# Editing a minibinder against an HNH endonuclease

The target, an HNH endonuclease from Microbacteriaceae (possibly one domain of it): MTPPTPRVRRLTYERDGFACVTCRATENLEWQHRESSGHGGRGKKAPKLTPADGMTTCETCNPRYEGDLQAKALRCGWKLRRNRQMSSHDIPYFSAGTESWWLPDILGGRRPIREELALELIEAAGGLYSKGAA

The starting design, an 83-residue minibinder: MFDWEEFKREAREGILEALRAAREGGDAAEYLLAFYLNEVPDEIDITPAEALRILEESLAENGDDEEAVAEAILRKIRRRYEQ

In silico complex, binder last:
């Protein structure tokens, strides 16, 4: 997976108030790719990263997205399933720091969004709606 | 020690690549913003709002002339850097 540039990393951290979106820790922050790519990449035309492709996390929470927090990360928009017609900037996320939902943009901004609509968009993006997929 | 000539040479290719991608479909401004986010180093202290303005102005002034767009973008970036 391609690492973020310093500018993308900084804009993401600024968007999130330099705090982990999951637990609000301010130390040892890491940039988390919301969508995991397959090995070998998806070809040369893979989009360049923007702040909307990342989450500000701490070193404690980041690995838990692949473990005990995986389901919650998908429901909170911290992780995204690959595919679909939706871009990362179409998919909201929950911030523990603000206790509210946000829709990120490609320039490191964000705007508030109601929880009901945010959850509808996450479901549309293919979150943990397993009953329809099975 | 920032090497403007090295940046300019590499950035020109990135801008032209973004414009080429936009011709195949999509919004030229969006592709150029991705260029800014990923190809303009931190030594060039341009905010996202300033970058958007530079890109939109350059597209508006030069239309489909990709070389002219790229030259205008680089000239405006240099002007901001020298401030």
């Amino acid at each position: 997976m391609t690492p973020p540039t310093p500018r993308v990393r900084r804009l993401t951290y600024e968007r999130d108030g330099f705090a982990c979106v999951t637990c609000r820790a301010t130390e040892n922050l890491e940039w988390q790719h919301r969508e995991s790519s397959g090995h070998g990449g998806r070809g040369k035309k893979a989009p360049k990263l923007t702040p909307a492709d990342g989450m500000t996390t701490c070193e404690t929470c980041n690995p838990r997205y692949e473990g005990d927090l995986q389901a919650k990360a998908l429901r909170c928009g911290w992780k995204l399933r690959r595919n679909r017609q939706m871009s990362s900037h179409d998919i909201p996320y929950f911030s523990a720091g603000t206790e509210s939902w946000w829709l990120p943009d490609i320039l490191g901004g964000r705007r508030p969004i109601r929880e009901e609509l945010a959850l509808e968009l996450i479901e549309a993006a293919g979150g943990l709606y397993s009953k329809g997929a099975a | 020690m920032f090497d403007w000539e090295e940046f300019k040479r590499e950035a020109r290719e990135g801008i032209l690549e973004a414009l080429r991608a936009a011709r195949e479909g999509g919004d030229a401004a969006e592709y150029l913003l991705a260029f800014y986010l990923n190809e303009v180093p931190d030594e060039i202290d341009i905010t996202p709002a300033e970058a958007l303005r530079i890109l939109e102005e350059s597209l508006a002034e030069n239309g489909d002339d990709e070389e002219a767009v790229a030259e205008a973008i680089l000239r405006k970036i240099r002007r901001r850097y020298e401030q």

The site joined a helical stretch of the target (Pro6, Arg7, Val8, Arg10 and Leu11) and the adjoining Thr5 to two other patches, Lys48 through Pro51 and the hydrophobic loop pair Ile106 and Leu107. The binder met it with helix 2, the following loop and the start of helix 3. All structures and binding effects here were computed, and none has been tested by experiment.

A script chose the edits and applied each set to the running best, initially the starting design. Edited positions always belong to the binder.

## The end of helix 2 and the adjoining loop

Lys8Arg/Asn38Gln was predicted to leave the binder less able to bind the target. Asn38 had rested against the target's Thr5 and Lys48 and hydrogen-bonded to the backbone of its Leu49, while Lys8 had no lasting contact. Glutamine keeps the amide but adds a methylene. The variant could not be placed reliably, so its contacts offered no explanation, and the starting design remained the running best.

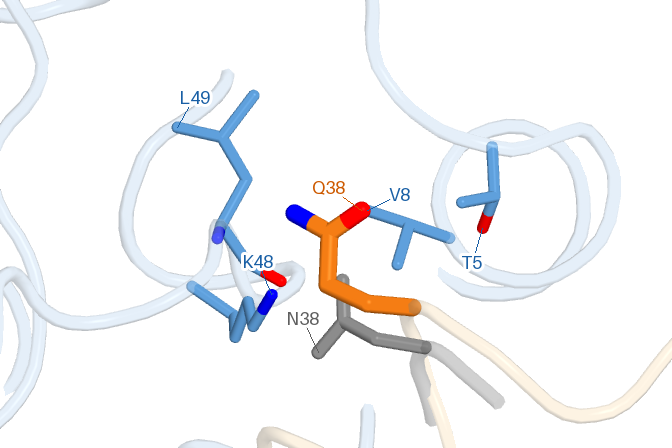
Asn38Gln, with the old side chain in gray, the new one in orange and the target's Thr5, Val8, Lys48 and Leu49 in blue. Only one of the repeated predictions is pictured each time, with dashes for its possible hydrogen bonds; only those that persist from model to model count as bonds in the text.

For Glu24Gln/Val40Trp/Pro41Trp/Ile46Glu, the modeled consequence was a loss in complex formation. The backbone of Val40 had hydrogen-bonded to the target's Arg7, which Pro41 and Ile46 only grazed; Glu24 made no regular contact. No convincing arrangement emerged. Adjacent tryptophans may have crowded the loop, though the edits could not be judged separately.

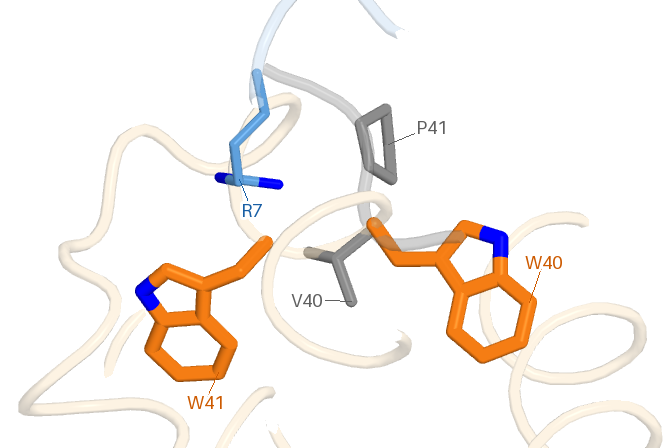
Val40Trp/Pro41Trp overlaid on the earlier pose, beside the target's Arg7.

The Glu24Asp/Glu30Arg/Glu39Arg/Ile46Ala design showed poorer predicted binding and no dependable pose. Glu39 had lain against the target's Lys48, and Glu30 had brushed its His89 and Ile106. Putting arginine beside a lysine could introduce repulsion, while alanine at 46 might support the loop less well.

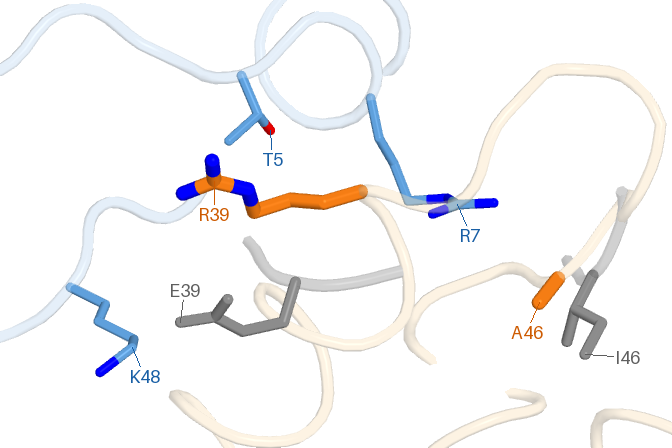
Glu39Arg/Ile46Ala superimposed on the earlier pose, with the target's Thr5, Arg7 and Lys48.

With Leu33Ala/Asn38Gln, the complex was expected to weaken. Leu33 had covered the target's Ile106 and Leu107, which alanine's methyl group is poorly placed to reach. Changing the amide at 38 disturbed a second anchor at the same time, but with the binder's placement uncertain, neither edit could be singled out.

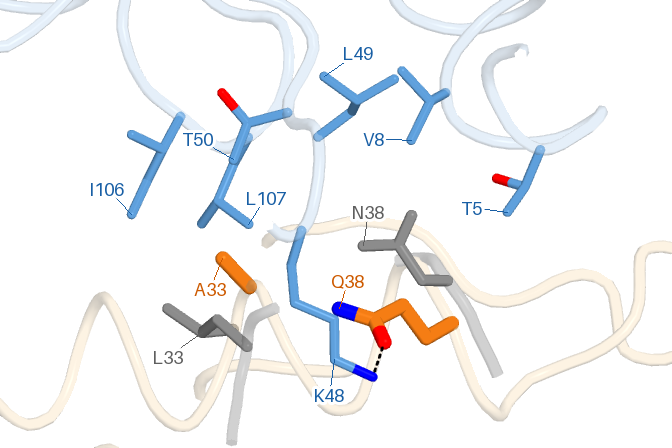
Leu33Ala/Asn38Gln with the target's Thr5, Lys48, Leu49, Ile106 and Leu107.

Val40Ile/Pro41Val likely put the binder below the running best, and the model found no clear way to dock it. Val40 had bonded to the target's Arg7 through its backbone, which isoleucine could in principle still do. Extra bulk, or the loss of proline's rigid ring next door, may have changed the loop's shape.

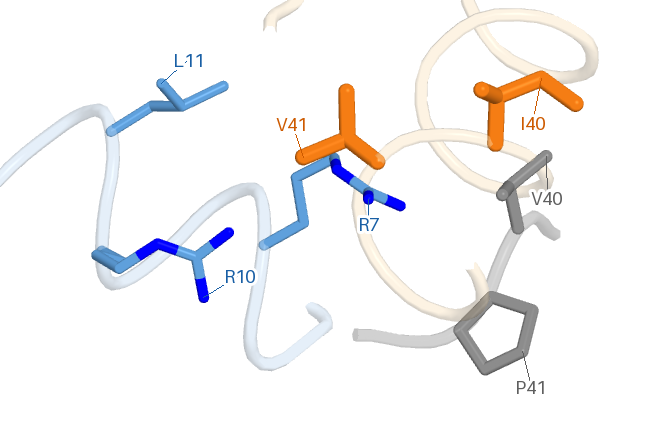
Val40Ile/Pro41Val laid over the earlier pose, near the target's Arg7, Arg10 and Leu11.

In the Asn38Gln/Asp42Leu design, the predicted interaction was greatly strengthened, and this became the running best. Gln38 kept the contact with the target's Lys48 and the hydrogen bond to its Leu49 backbone, but left its Thr5. Asp42 had formed a salt bridge with the target's Arg10; Leu42 instead nestled against Pro6, Arg7 and Arg10 of the target. The backbones of binder Pro41 and Ile46 gained hydrogen bonds to that Arg7, and binder Leu37 reached the target's Val8.

An exposed salt bridge competes with water, whereas leucine can bury surface against a proline ring and the aliphatic stems of arginines. This may have seated the whole loop better. Asn38Gln had already appeared in two losing designs, which pointed toward Leu42, but neither edit was tested alone.

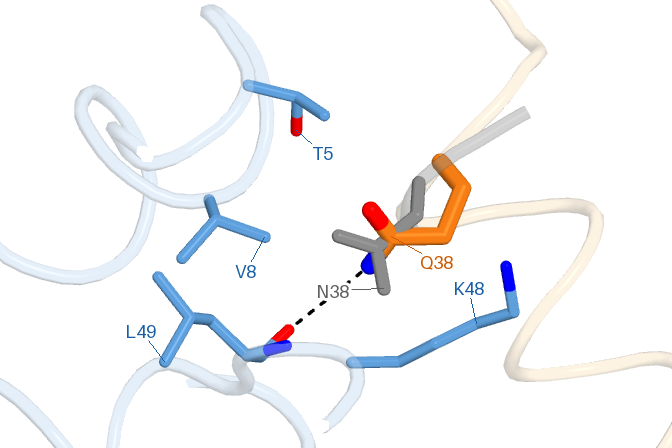
Asn38Gln beside the target's Thr5, Val8, Lys48 and Leu49.

## Helix 2 against the target's Ile106 and Leu107

Lys8Arg/Glu10Arg/Ala29Leu/Leu33Ala was predicted to make the binder better able to bind, and all four edits were carried forward. Positions 8, 10 and 29 had no persistent target contact before or after. Leu33 had pressed on the target's Leu107, whereas Ala33 only skimmed it and the neighboring Ile106. Binder Tyr36, Leu37 and Leu52 now met that Leu107, and binder Pro48 lost it.

The smaller side chain may have let its neighbors close in. Yet Leu33Ala and Lys8Arg had each been part of an earlier loss, so their effects may have depended on the accompanying residues.

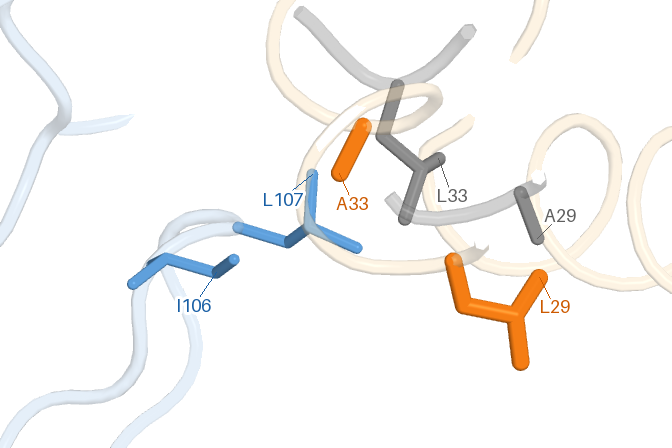
Ala29Leu/Leu33Ala with the target's Ile106 and Leu107.

## The residues around the target's Arg7 and Lys48

For Tyr36Leu/Pro41Val/Leu42Lys/Ile44Thr, the computed result was a large loss in complex formation, with no trustworthy pose. All four original residues had engaged the target's Arg7: Tyr36 by packing and a hydrogen bond, Pro41 and Ile44 through their backbones, and Leu42 by packing. Leucine at 36 has no hydroxyl, and lysine at 42 would bring positive charge toward the target's arginines.

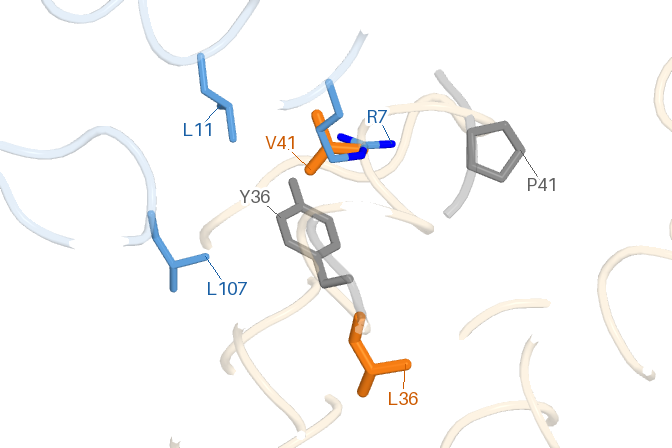
Tyr36Leu/Pro41Val overlaid on the earlier pose, with the target's Arg7, Leu11 and Leu107.

The Leu37Phe/Gln38Ser design showed much poorer predicted binding, and its position on the target was unresolved. Leu37 had fitted among the target's Val8, Thr50, Pro51 and Leu107, with its backbone bonded to the target's Thr5. A rigid phenyl ring may not suit that space, and serine may be too short to reach the target's Leu49 backbone as Gln38 had.

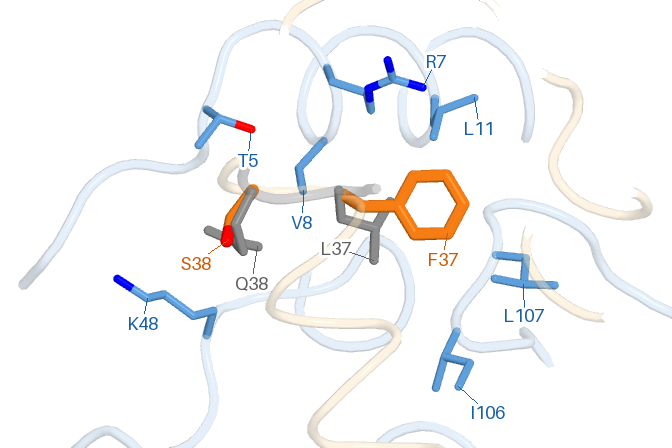
Leu37Phe/Gln38Ser among the target's Thr5, Val8, Lys48 and Leu107.

With Leu29Ala/Gln38Glu/Val40Ile/Leu42Asp, the modeled complex weakened sharply and lacked a reliable arrangement. The edits at 29 and 42 restored starting residues, removing the leucine that had lain on the target's Pro6 and Arg7. Glutamate at 38 might seem a good partner for the target's Lys48, but unlike an amide it normally cannot donate a hydrogen bond to a backbone carbonyl.

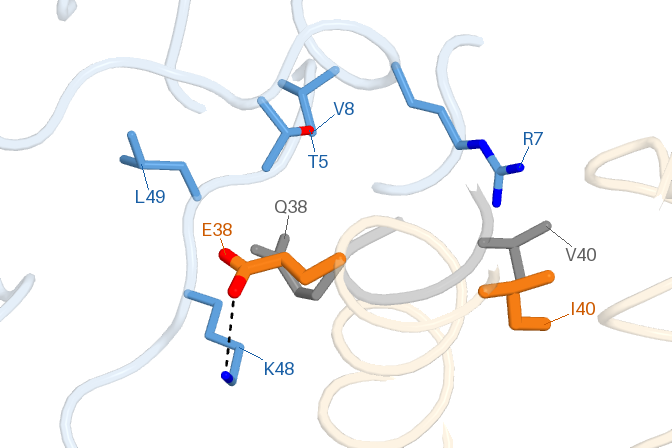
Gln38Glu/Val40Ile with the target's Arg7, Lys48 and Leu49.

Glu30Ile/Tyr36Arg/Leu37Ile/Leu42Tyr likely placed the binder far below the running best. Glu30 had been peripheral, but the other positions all packed on the target. Arginine at 36 would face the like-charged target Arg7, and isoleucine and tyrosine would reshape the surfaces the leucines had offered. Without a credible pose, these remained possibilities.

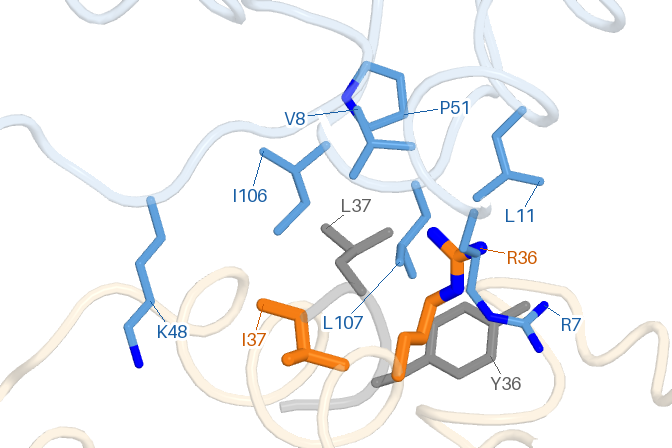
Tyr36Arg/Leu37Ile superimposed on the earlier pose, near the target's Arg7, Val8, Pro51 and Leu107.

In the Gln38Arg/Val40Ile design, the predicted interaction was greatly weakened, and no definite docking emerged. Arginine can donate hydrogen bonds, but it is longer than Gln38 and would carry positive charge next to the target's Lys48. Val40Ile had appeared only in losing designs, so it might also have contributed.

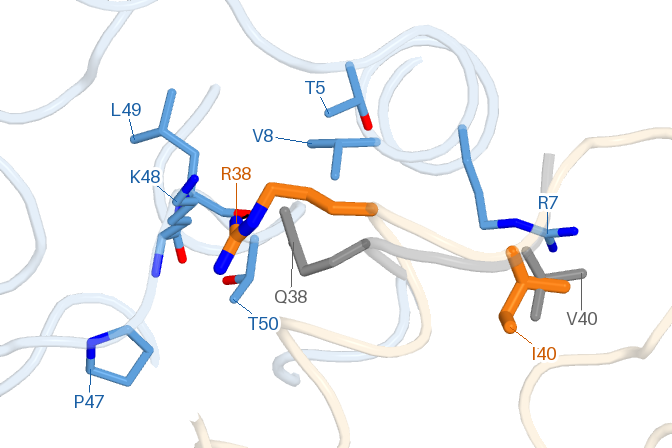
Gln38Arg/Val40Ile beside the target's Arg7, Lys48 and Leu49.

Val40Asn/Asp45Glu was expected to leave the binder far less able to bind, and its placement was doubtful. Asp45 had no consistent target contact in the running best, and Val40 bonded to the target's Arg7 only through its backbone, so lost side-chain contacts did not explain the drop. Valine's compact, nonpolar shape may have helped hold the loop in position.

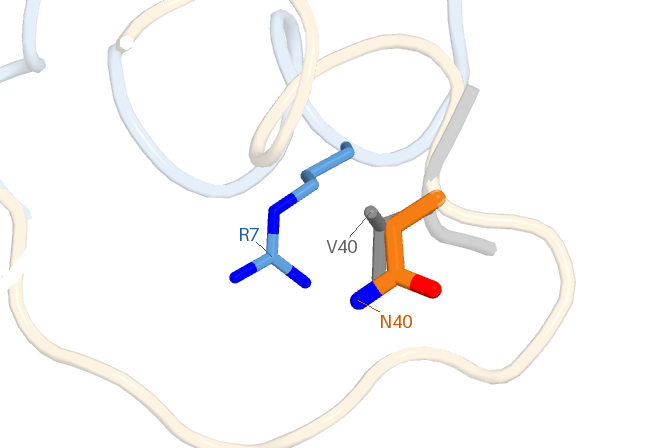
Val40Asn next to the target's Arg7.

For Tyr36Val/Leu37Val/Gln38Met/Glu71Lys, the prediction was a heavy loss in complex formation, without a well-defined pose. Glu71, on helix 4, had no stable target contact. The valines shortened side chains that had reached the target's Arg7, Val8 and Leu107, and methionine removed the amide that had bonded to its Leu49. Together they probably stripped much of helix 2's grip.

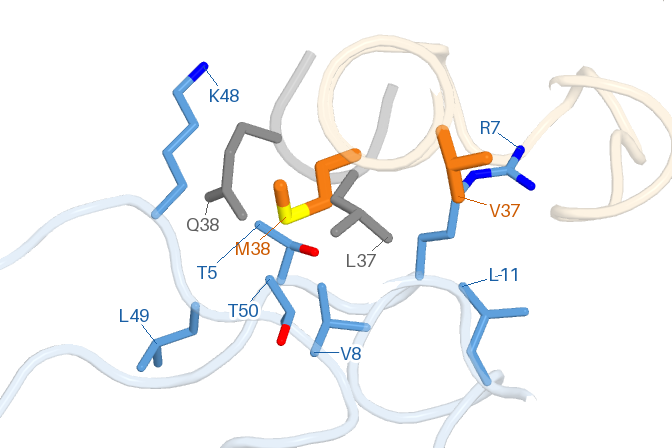
Leu37Val/Gln38Met with the target's Thr5, Val8, Lys48 and Leu49.

The Val40Lys/Leu42Ala design showed far poorer computed binding and could not be positioned with assurance. Alanine would cover little of the target's Pro6 and Arg7, where Leu42 had rested. Lysine at 40 added a flexible, positive side chain to a loop that had to wrap that same arginine. Either could have unsettled the loop.

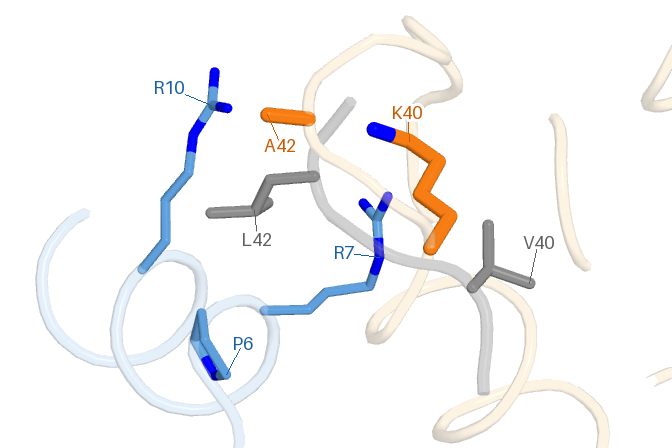
Val40Lys/Leu42Ala laid over the earlier pose, with the target's Pro6, Arg7 and Arg10.

## The hydrophobic face of helix 2 and its neighbors

With Glu30Leu/Ala33Ile, the complex was predicted to strengthen, and the design became the running best. Ala33 had hardly reached the target's Ile106 and Leu107, while Ile33 packed against both. Binder Pro48 regained its contact with that Leu107 as binder Leu37 gave it up. Leu30 only grazed the target's Ile106 and, unlike Glu30, no longer brushed its His89.

A branched hydrocarbon suits this nonpolar patch, and removing a nearby charge may have helped too. Because the edits came together, and alanine at 33 had belonged to an earlier gain, bulk alone could not be credited.

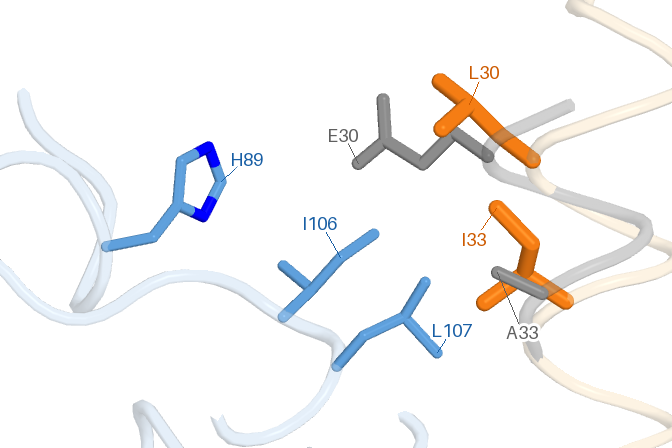
Glu30Leu/Ala33Ile beside the target's His89, Ile106 and Leu107.

Tyr36Phe/Pro41Met likely dropped the binder well below the running best, leaving no reliable pose. Phenylalanine keeps the ring that had lain on the target's Arg7 and Leu107, but lacks the hydroxyl for hydrogen bonding to the arginine. Methionine would also loosen the backbone at 41, another partner of that arginine, so the hydroxyl's contribution was not isolated.

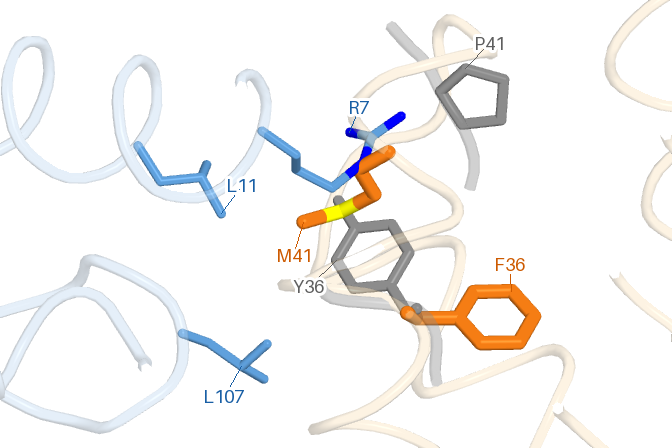
Tyr36Phe/Pro41Met overlaid on the earlier pose, with the target's Arg7, Leu11 and Leu107.

In the Leu37Ile/Gln38Phe design, the modeled interaction was severely weakened and the docking uncertain. Isoleucine branches closer to the backbone than leucine and may have fitted less well against the target's Val8, Thr50 and Pro51. Phenylalanine could not reproduce Gln38's hydrogen bond to the target's Leu49.

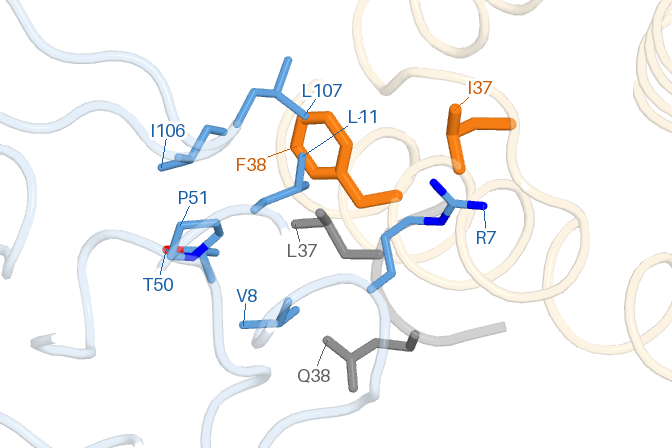
Leu37Ile/Gln38Phe superimposed on the earlier pose, near the target's Val8, Thr50 and Pro51.

Ile33Leu/Tyr36Phe/Val40Ile/Leu52Tyr was predicted to leave the binder much less able to bind, with no settled placement. Ile33 had covered the target's Ile106 and Leu107, and Leu52 no longer made regular target contact. Leucine at 33 had been tolerated earlier, so suspicion fell more on the missing Tyr36 hydroxyl, the altered loop or the added bulk at 52.

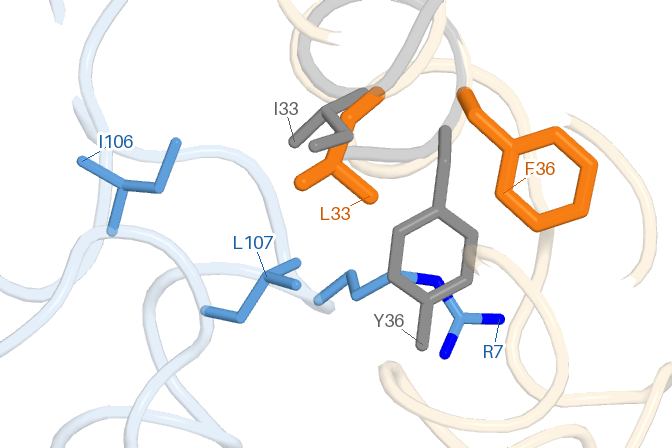
Ile33Leu/Tyr36Phe laid over the earlier pose, with the target's Arg7, Ile106 and Leu107.

## The whole interface

The best design overall carried Lys8Arg/Glu10Arg/Ala29Leu/Glu30Leu/Leu33Ile/Asn38Gln/Asp42Leu. It was predicted to bind far better than the starting design, and its interface was modeled with confidence.

Its sequence: MFDWEEFRRRAREGILEALRAAREGGDALLYLIAFYLQEVPLEIDITPAEALRILEESLAENGDDEEAVAEAILRKIRRRYEQ

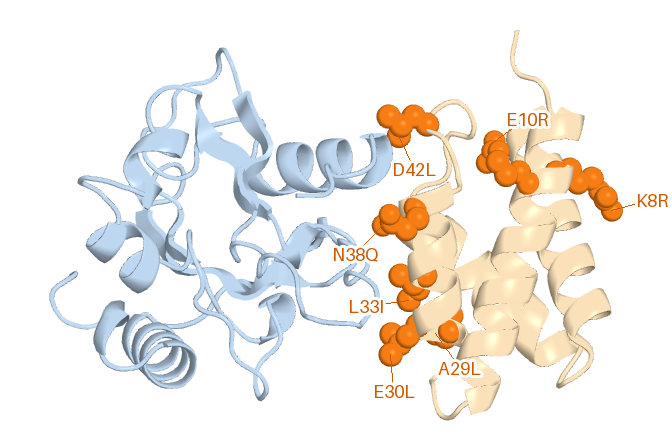
The whole final complex, with the target in pale blue, the binder in pale orange and the side chains that differ from the start as orange spheres.

The predictions favored a binder that enclosed the target's Arg7, with Tyr36 supplying a ring and a hydroxyl, and the backbones of Val40, Pro41, Ile44 and Ile46 supplying further hydrogen bonds. Beside them, they favored a nonpolar Leu42 on the target's Pro6, Arg7 and Arg10, with binder Asp45 forming the salt bridge to that Arg10.

On helix 2, the preferred residues were leucine at 37, against the target's Val8, Thr50 and Pro51, and a neutral amide at 38, bonding to its Leu49 backbone. The target's Ile106 and Leu107 were best matched by aliphatic side chains, with isoleucine at 33 and leucine at 30, while binder Pro48 covered the target's Leu11 and Leu107.

The predictions disfavored replacing Tyr36, Leu37, Val40 or Pro41, even conservatively, giving up the amide at 38, or adding positive charge directly beside the target's Arg7 and Lys48. Every design combined several edits, so these preferences were firmer for groups of residues than for any single position.